The target is an AbrB/MazE/SpoVT family DNA-binding domain-containing protein from a Nitrososphaerota archaeon.

Target sequence: MTNEVLLETTVLSRGERTTVPQRVKELLKLRSTPGKLTKLLWTQEGDEIVVTRGTPQSSFMKTLLSSDGTAAVPKHVREALKLKWTPDKAERILWIQKGNKIIVARYTEVESHILA

Starting minibinder sequence: VSKEELKNILQAVSYLFDIMNIMRKALASGGGKLSKRRRRRIRRIYRRFDRIANRLGREFFRMAQQQ

Folding the sequences together gives this model.
């Protein structure tokens, strides 16, 4: 049984962006390097969305980590997690460490996943 | 810890997020009427609630996995 550790929750903001938690940046070894772009790769592994450091060779399914620490949440991730930006409710994204992986989930799915 | 107790804790996290959502709406709708100092104060309170909600969420994960 693999332990799941909640690292942080973040909000899906206007522009379908979210803050990438500092602990996630540390675990993925994401560094600001002048003149070089840092990208996040968002992949679906079964029912999970896994986030890793992007490489130069894989351009789709990646988003740029901005200097302010935010990144766009790709459409395929938003569709898989049923995340929608609305002015009425801030959707929460959970950043979970599961073994050696960083996964993301929607808060409203926690009850059925954890308590089932 | 029982499933009922875990559900209550998760409900508490949900209430904290609801309160923070209300604060977001107030900042958005009152942007022209709120002073810079008042907006800064509300944002500070929001961040404190955010820290509490995250702390409680981490505790929930810990307790749920010790079952």
């Amino acid at each position: 049984m693999t332990n799941e550790v909640l690292l942080e929750t973040t909000v899906l903001s206007r522009g379908e962006r979210t803050t990438v938690p500092q602990r996630v940046k540390e675990l993925l070894k994401l560094r600001s390097t002048p003149g070089k772009l840092t990208k996040l790769l968002w992949t679906q592994e079964g029912d999970e969305i896994v986030v890793t450091r992007g490489t130069p060779q894989s351009s789709f399914m990646k988003t740029l980590l901005s200097s302010d620490g935010t990144a766009a949440v790709p459409k395929h991730v938003r569709e898989a997690l049923k995340l929608k930006w609305t002015p009425d409710k801030a959707e929460r994204i959970l950043w979970i460490q599961k073994g050696n992986k960083i996964i993301v989930a929607r808060y409203t799915e926690v009850e059925s996943h954890i308590l089932a | 810890v029982s499933k009922e107790e875990l559900k209550n804790i998760l409900q508490a996290v949900s209430y904290l997020f609801d309160i923070m959502n209300i604060m977001r709406k107030a900042l958005a709708s009152g942007g022209g009427k709120l002073s810079k100092r008042r907006r800064r104060r509300i944002r500070r309170i929001y961040r404190r609630f955010d820290r509490i909600a995250n702390r409680l969420g981490r505790e929930f994960f810990r307790m749920a996995q010790q079952q």

The structures and binding effects described here are inferred by computation, not observed in experiments.

## Variant 1

L6I+M20A scores below the starting design, which remains the running best. In the binder's first helix, Leu6 rests against target Leu115, while Met20 only grazes target Arg92. Isoleucine branches closer to the backbone than leucine and may fit less comfortably, but the variant has no reliable pose in which to check this.

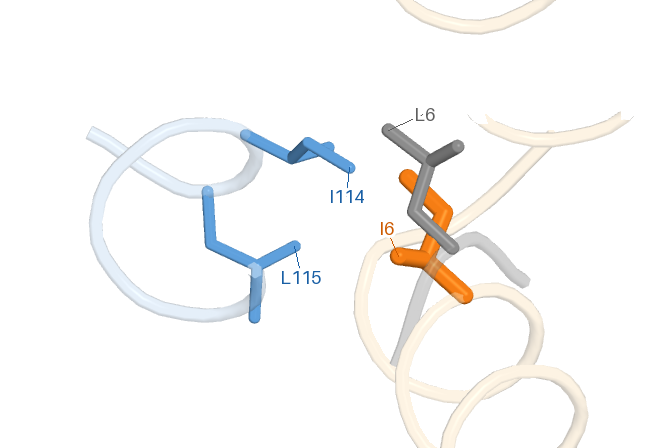
L6I beside target Ile114 and Leu115, with the old side chain gray, the new one orange and target residues blue. In every panel, a dashed line is a polar contact in that particular model; the description keeps to bonds found in a majority of the models.

## Variant 2

The calculation strongly disfavors R24M+F60L. In the running best, binder Arg24 touches target Ala90, and Phe60, on the second helix, covers target Val110, Ile114 and Leu115. Leucine may be too small for that hydrophobic patch, although the new contacts are uncertain and either mutation could be responsible.

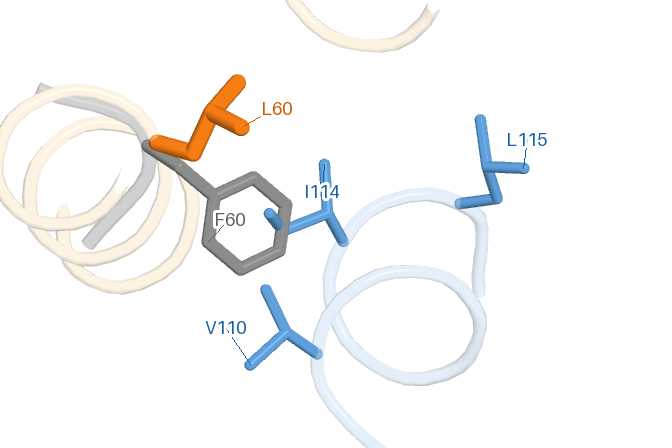
F60L with target Val110, Ile114 and Leu115.

## Variant 3

L10V+S14N+Y46R+Q65L scores far below the running best. Binder Leu10 originally lies against target Tyr107, Val110 and Glu111, Ser14 makes a backbone hydrogen bond with that tyrosine, and Tyr46 brushes target Val11 and Arg92. No dependable pose emerges. Valine may lack the reach, and a leucine side chain cannot reproduce binder Gln65's hydrogen bond to the target Glu4 backbone.

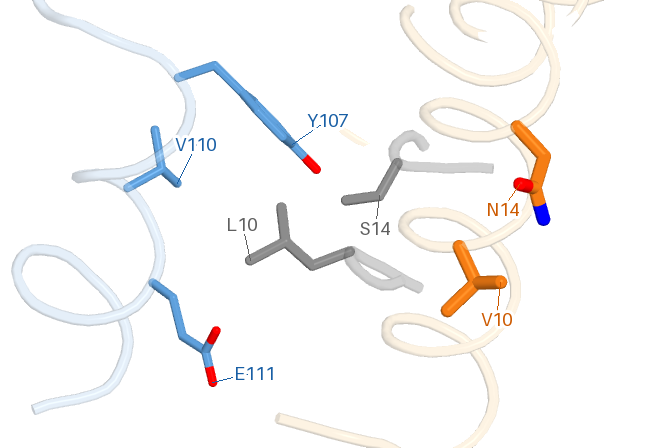
L10V and S14N laid onto the earlier pose, near target Tyr107, Val110 and Glu111.

## Variant 4

L10F+F17Y is disfavored by the calculation. Binder Phe10 keeps leucine's packing partners but loses the backbone hydrogen bond to target Tyr107, perhaps because the ring nudges the helix. Binder Tyr17 meets target Arg92 and Tyr107 just as phenylalanine does. Elsewhere, binder Phe61 gains contact with target Val110, which evidently does not compensate.

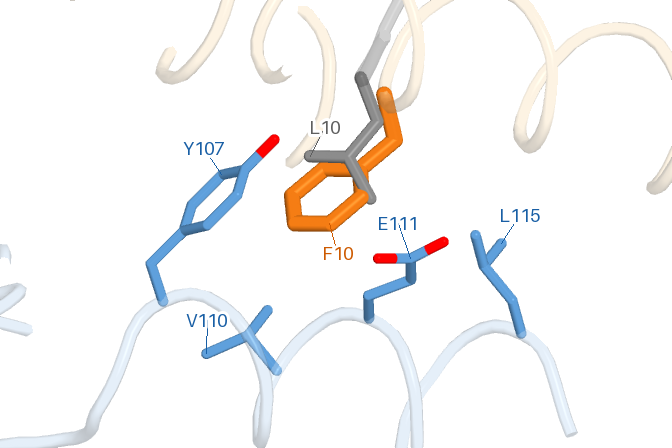
L10F among target Tyr107, Val110, Glu111 and Leu115.

## Variant 5

With L10R+F60I+Q65R, the design scores far below the running best. Binder Leu10 and Phe60 both lean on the target helix around Val110, while Gln65 sits by target Asn3 and Glu4. Adding charge and removing a ring could spoil the nonpolar packing on that helix, though the variant cannot be placed with confidence.

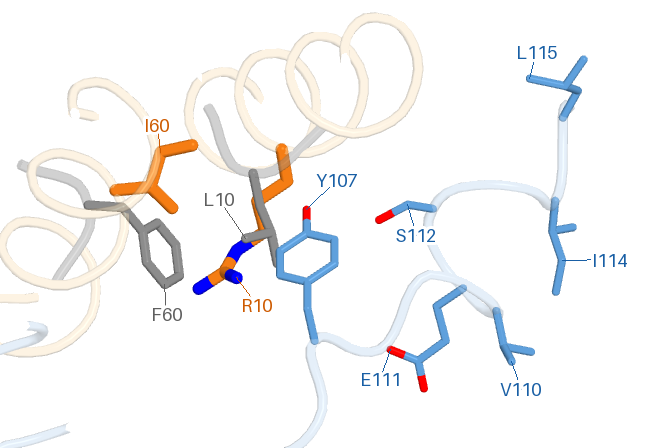
L10R and F60I near target Tyr107, Val110, Glu111, Ile114 and Leu115.

## Variant 6

The calculation heavily disfavors L10W+V13Y+M20E+G57L. Binder Leu10 and Val13 already touch target Tyr107, so large rings at both positions might crowd it. Binder Met20 and Gly57 only skim target Arg92 and Leu6, respectively. Without a trustworthy pose or separate tests, no single mutation can be blamed.

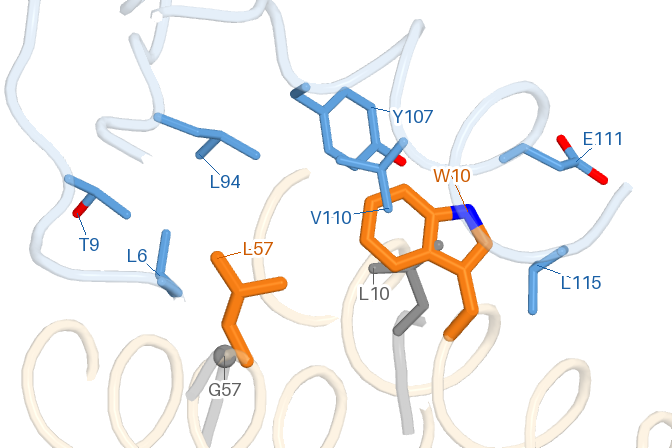
L10W and G57L with target Leu6, Leu94, Tyr107 and Val110.

## Variant 7

R58Y+F61M scores far below the running best. On the second helix, binder Arg58 lies along target Leu6 and hydrogen-bonds to the target Leu7 backbone, while Phe61 nestles against target Glu4, Leu6, Leu94 and Ile96. The new arrangement is unresolved, but tyrosine lacks arginine's flexible reach and methionine lacks a broad aromatic face, either of which could matter.

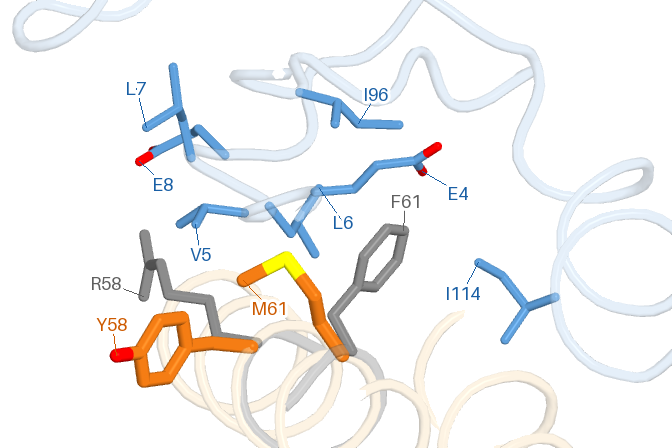
F61M and R58Y laid onto the earlier pose, beside target Glu4, Leu6, Leu7 and Ile96.

## Variant 8

M20E+R24K is strongly disfavored by the calculation. Glutamate might seem a natural partner for target Arg92, and lysine preserves the charge of binder Arg24 beside target Ala90. Yet no convincing complex is predicted, and the modest original contacts do not explain so large a drop.

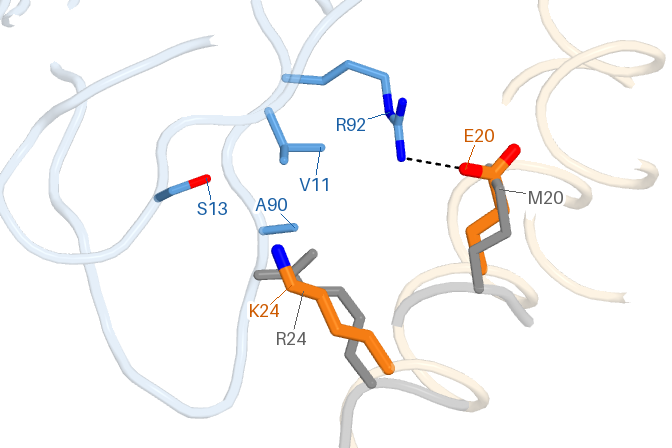
R24K and M20E near target Val11, Ser13, Ala90 and Arg92.

## Variant 9

N21D+R24L+R58K also scores far below the running best. Binder Asn21 touches target Lys89 and hydrogen-bonds to the backbone of target Ala90, the loop residue that binder Arg24 also meets. The shorter lysine at binder position 58 might miss the target Leu7 backbone. With the pose uncertain, the trouble could lie at either site.

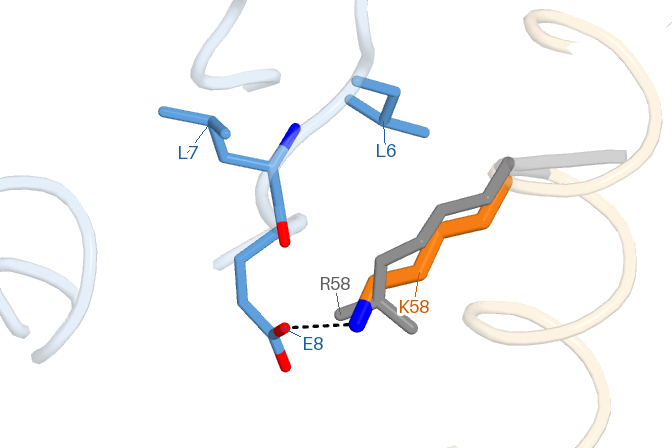
R58K alongside target Leu6, Leu7 and Glu8.

## Variant 10

The calculation disfavors S14F+N21D+G57W by a wide margin. Bulky rings replace binder Ser14, next to target Tyr107, and binder Gly57, next to target Leu6, while position 21 gains a charge by the target loop. Crowding is plausible, but there is no reliable structure to confirm it.

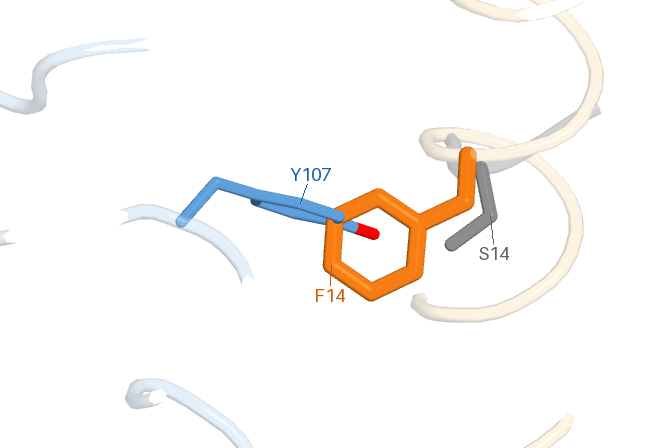
S14F laid onto the earlier pose, next to target Tyr107.

## Variant 11

S14V+Y46R+R58V+Q65H scores far below the running best, which is still the starting design. Valine at binder position 14 puts a branched side chain by target Tyr107, and at 58 it cannot supply arginine's hydrogen bond to target Leu7. Binder Arg46 might also repel target Arg92. These remain inferences, since the binder finds no clear placement.

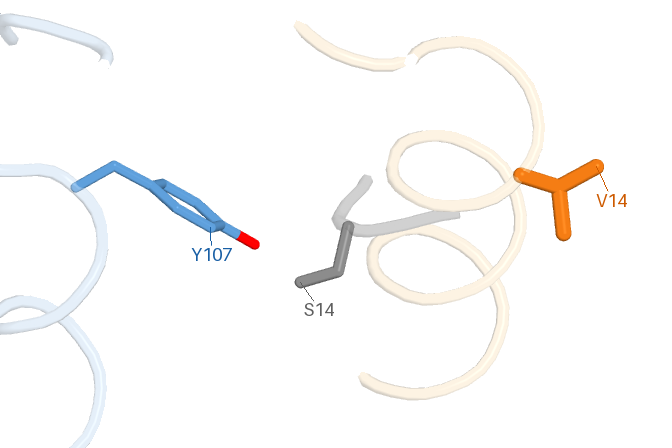
S14V overlaid on the earlier pose, with target Tyr107.

## Variant 12

F17Y+Q65N scores far above the starting design and becomes the running best. Binder Tyr17 retains the contacts with target Arg92 and Tyr107. The shorter Asn65 exchanges glutamine's partners, target Asn3 and Glu4, for Val5 and Leu6, hydrogen-bonding to the latter's backbone. An amide suits such a site because it can both donate and accept hydrogen bonds.

The whole pose shifts too: binder Arg24 reaches target Asp88 and Lys89, and binder Phe61 trades target Glu4 and Ile96 for Leu7. The local change is more visible at position 65, but neither mutation is tested alone, so the gain belongs to the pair.

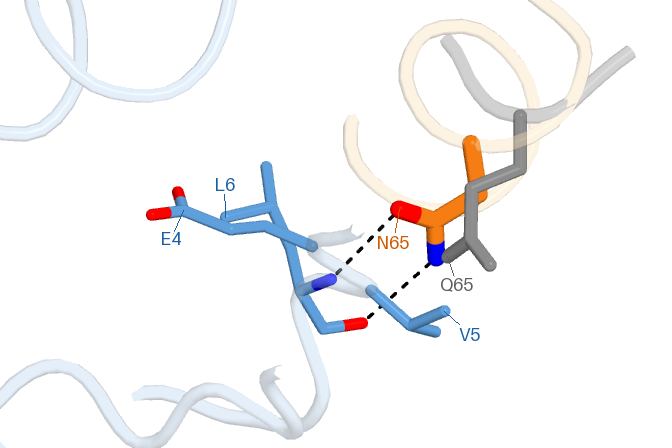
Q65N with target Glu4, Val5 and Leu6, the old binder laid onto the new pose.

## Variant 13

The calculation favors N54Q+G57L+A64G+Q67L, and all four mutations are carried forward. In the previous running best, binder Asn54 and Gly57 have no consistent partners. Now Gln54 hydrogen-bonds to target Glu8, and Leu57 packs against target Leu6, Leu94 and Tyr107, plausibly filling a hydrophobic gap. Binder Gly64 and Leu67 only graze target Ile114 and Leu115, respectively.

Binder Leu10, Val13 and Ser14 also regain contacts with target Tyr107, while binder Lys3 and Arg24 lose some packing. G57L was part of the disfavored variant 6, a reminder that a group's outcome need not apply to each member.

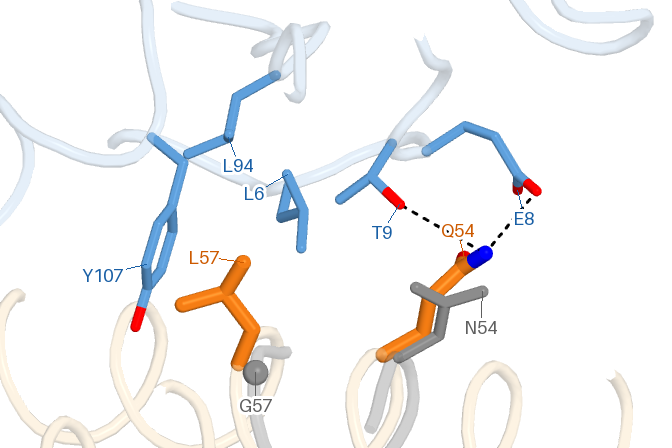
G57L and N54Q with target Leu6, Glu8, Thr9, Leu94 and Tyr107, the old binder laid onto the new pose.

## Variant 14

M20Y+L57M scores far below the new running best. Binder Met57 keeps target Leu94 and Tyr107 but swaps Leu6 for Val110, and binder Tyr20 settles against target Arg92. Although some contacts form elsewhere, binder Leu10, Asn21 and Arg24 lose their packing with target Tyr107, Lys89 and Ala90, respectively. The larger residue at 20 may displace the first helix, or methionine may fill the gap less snugly than branched leucine.

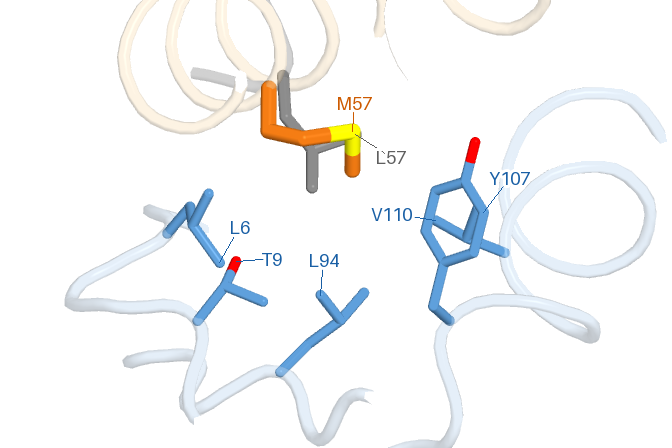
L57M among target Leu6, Leu94, Tyr107 and Val110.

## Variant 15

L57A+F60H+F61L+N65A is heavily disfavored by the calculation. In the running best, binder Leu57, Phe60 and Phe61 together cover a hydrophobic surface that includes target Leu6, Leu94, Ile96 and Ile114, and binder Asn65 now bonds to the target Glu4 backbone. Smaller or more polar residues probably erode that cover, and alanine removes the amide. No credible pose remains.

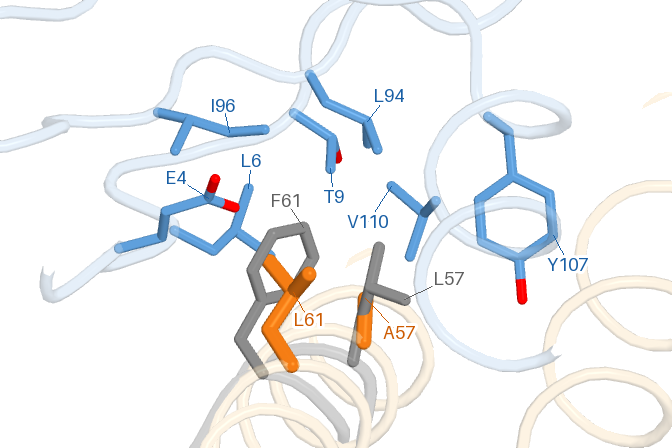
F61L and L57A near target Leu6, Leu94, Ile96 and Tyr107.

## Variant 16

S14Q+N21D+A28N scores above the running best and replaces it. Binder Asp21 preserves asparagine's contacts with target Lys89 and Ala90 and adds a salt bridge to target Arg92. Binder Gln14 still hydrogen-bonds to target Tyr107, though the backbone bond goes, and Asn28 just brushes target Pro87.

Elsewhere, binder Lys25 gains target Asp88 and binder Gln54 bonds to the target Thr9 backbone, while binder Leu10 loses target Tyr107 and binder Tyr46 loses its hydrogen bond to target Arg92. The salt bridge is an appealing explanation, but N21D also appears in the disfavored variants 9 and 10, so any benefit seems to depend on the accompanying mutations.

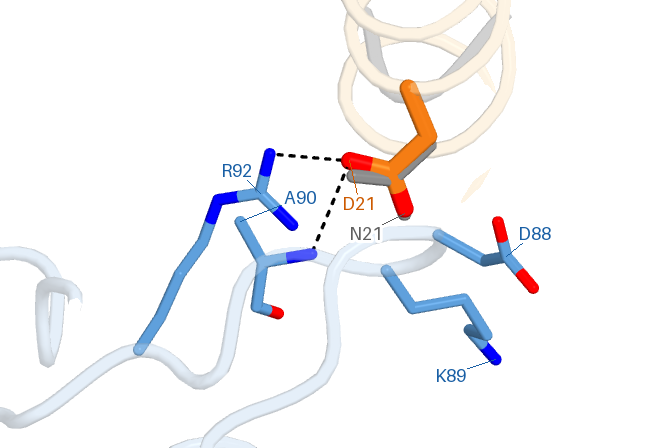
N21D beside target Asp88, Lys89, Ala90 and Arg92.

## The final design

Variant 16 is the overall best and scores far above the start, with a confidently predicted interface. It carries S14Q+F17Y+N21D+A28N+N54Q+G57L+A64G+Q65N+Q67L.

Final sequence: VSKEELKNILQAVQYLYDIMDIMRKALNSGGGKLSKRRRRRIRRIYRRFDRIAQRLLREFFRMGNQL

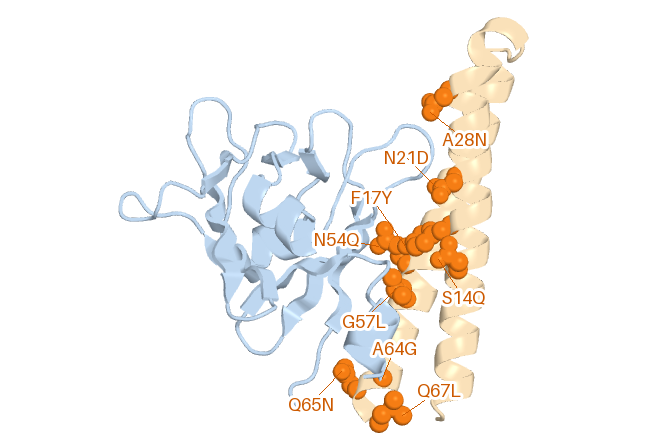
The whole final complex, with the target pale blue, the binder pale orange and side chains that differ from the start as orange spheres.

## What this target wants

The predictions favor a hydrophobic center on the binder's second helix: leucine at 57 against target Leu6 and Tyr107, phenylalanine at 60 over target Val110, Ile114 and Leu115, and phenylalanine at 61 reaching target Leu6, Leu94 and Ile96. Around it, polar binder residues Gln54, Arg58 and Asn65 hydrogen-bond to the target backbone at Thr9, Leu7 and Glu4.

On the first helix, they favor leucines at 6 and 10 against the target helix, with valine at 13, a hydrogen-bonding residue at 14 and an aromatic ring at 17 around target Tyr107. Aspartate at 21 pairs with target Arg92, while the long side chains of binder Arg24 and Lys25 meet the neighboring loop.

The calculation disfavors variants that shrink the hydrophobic center, replace binder Leu10, Met20, Arg24 or Arg58, or put large rings at 13, 14 or 57. Because every variant combines mutations, these preferences are firmer for the combinations than for any one position.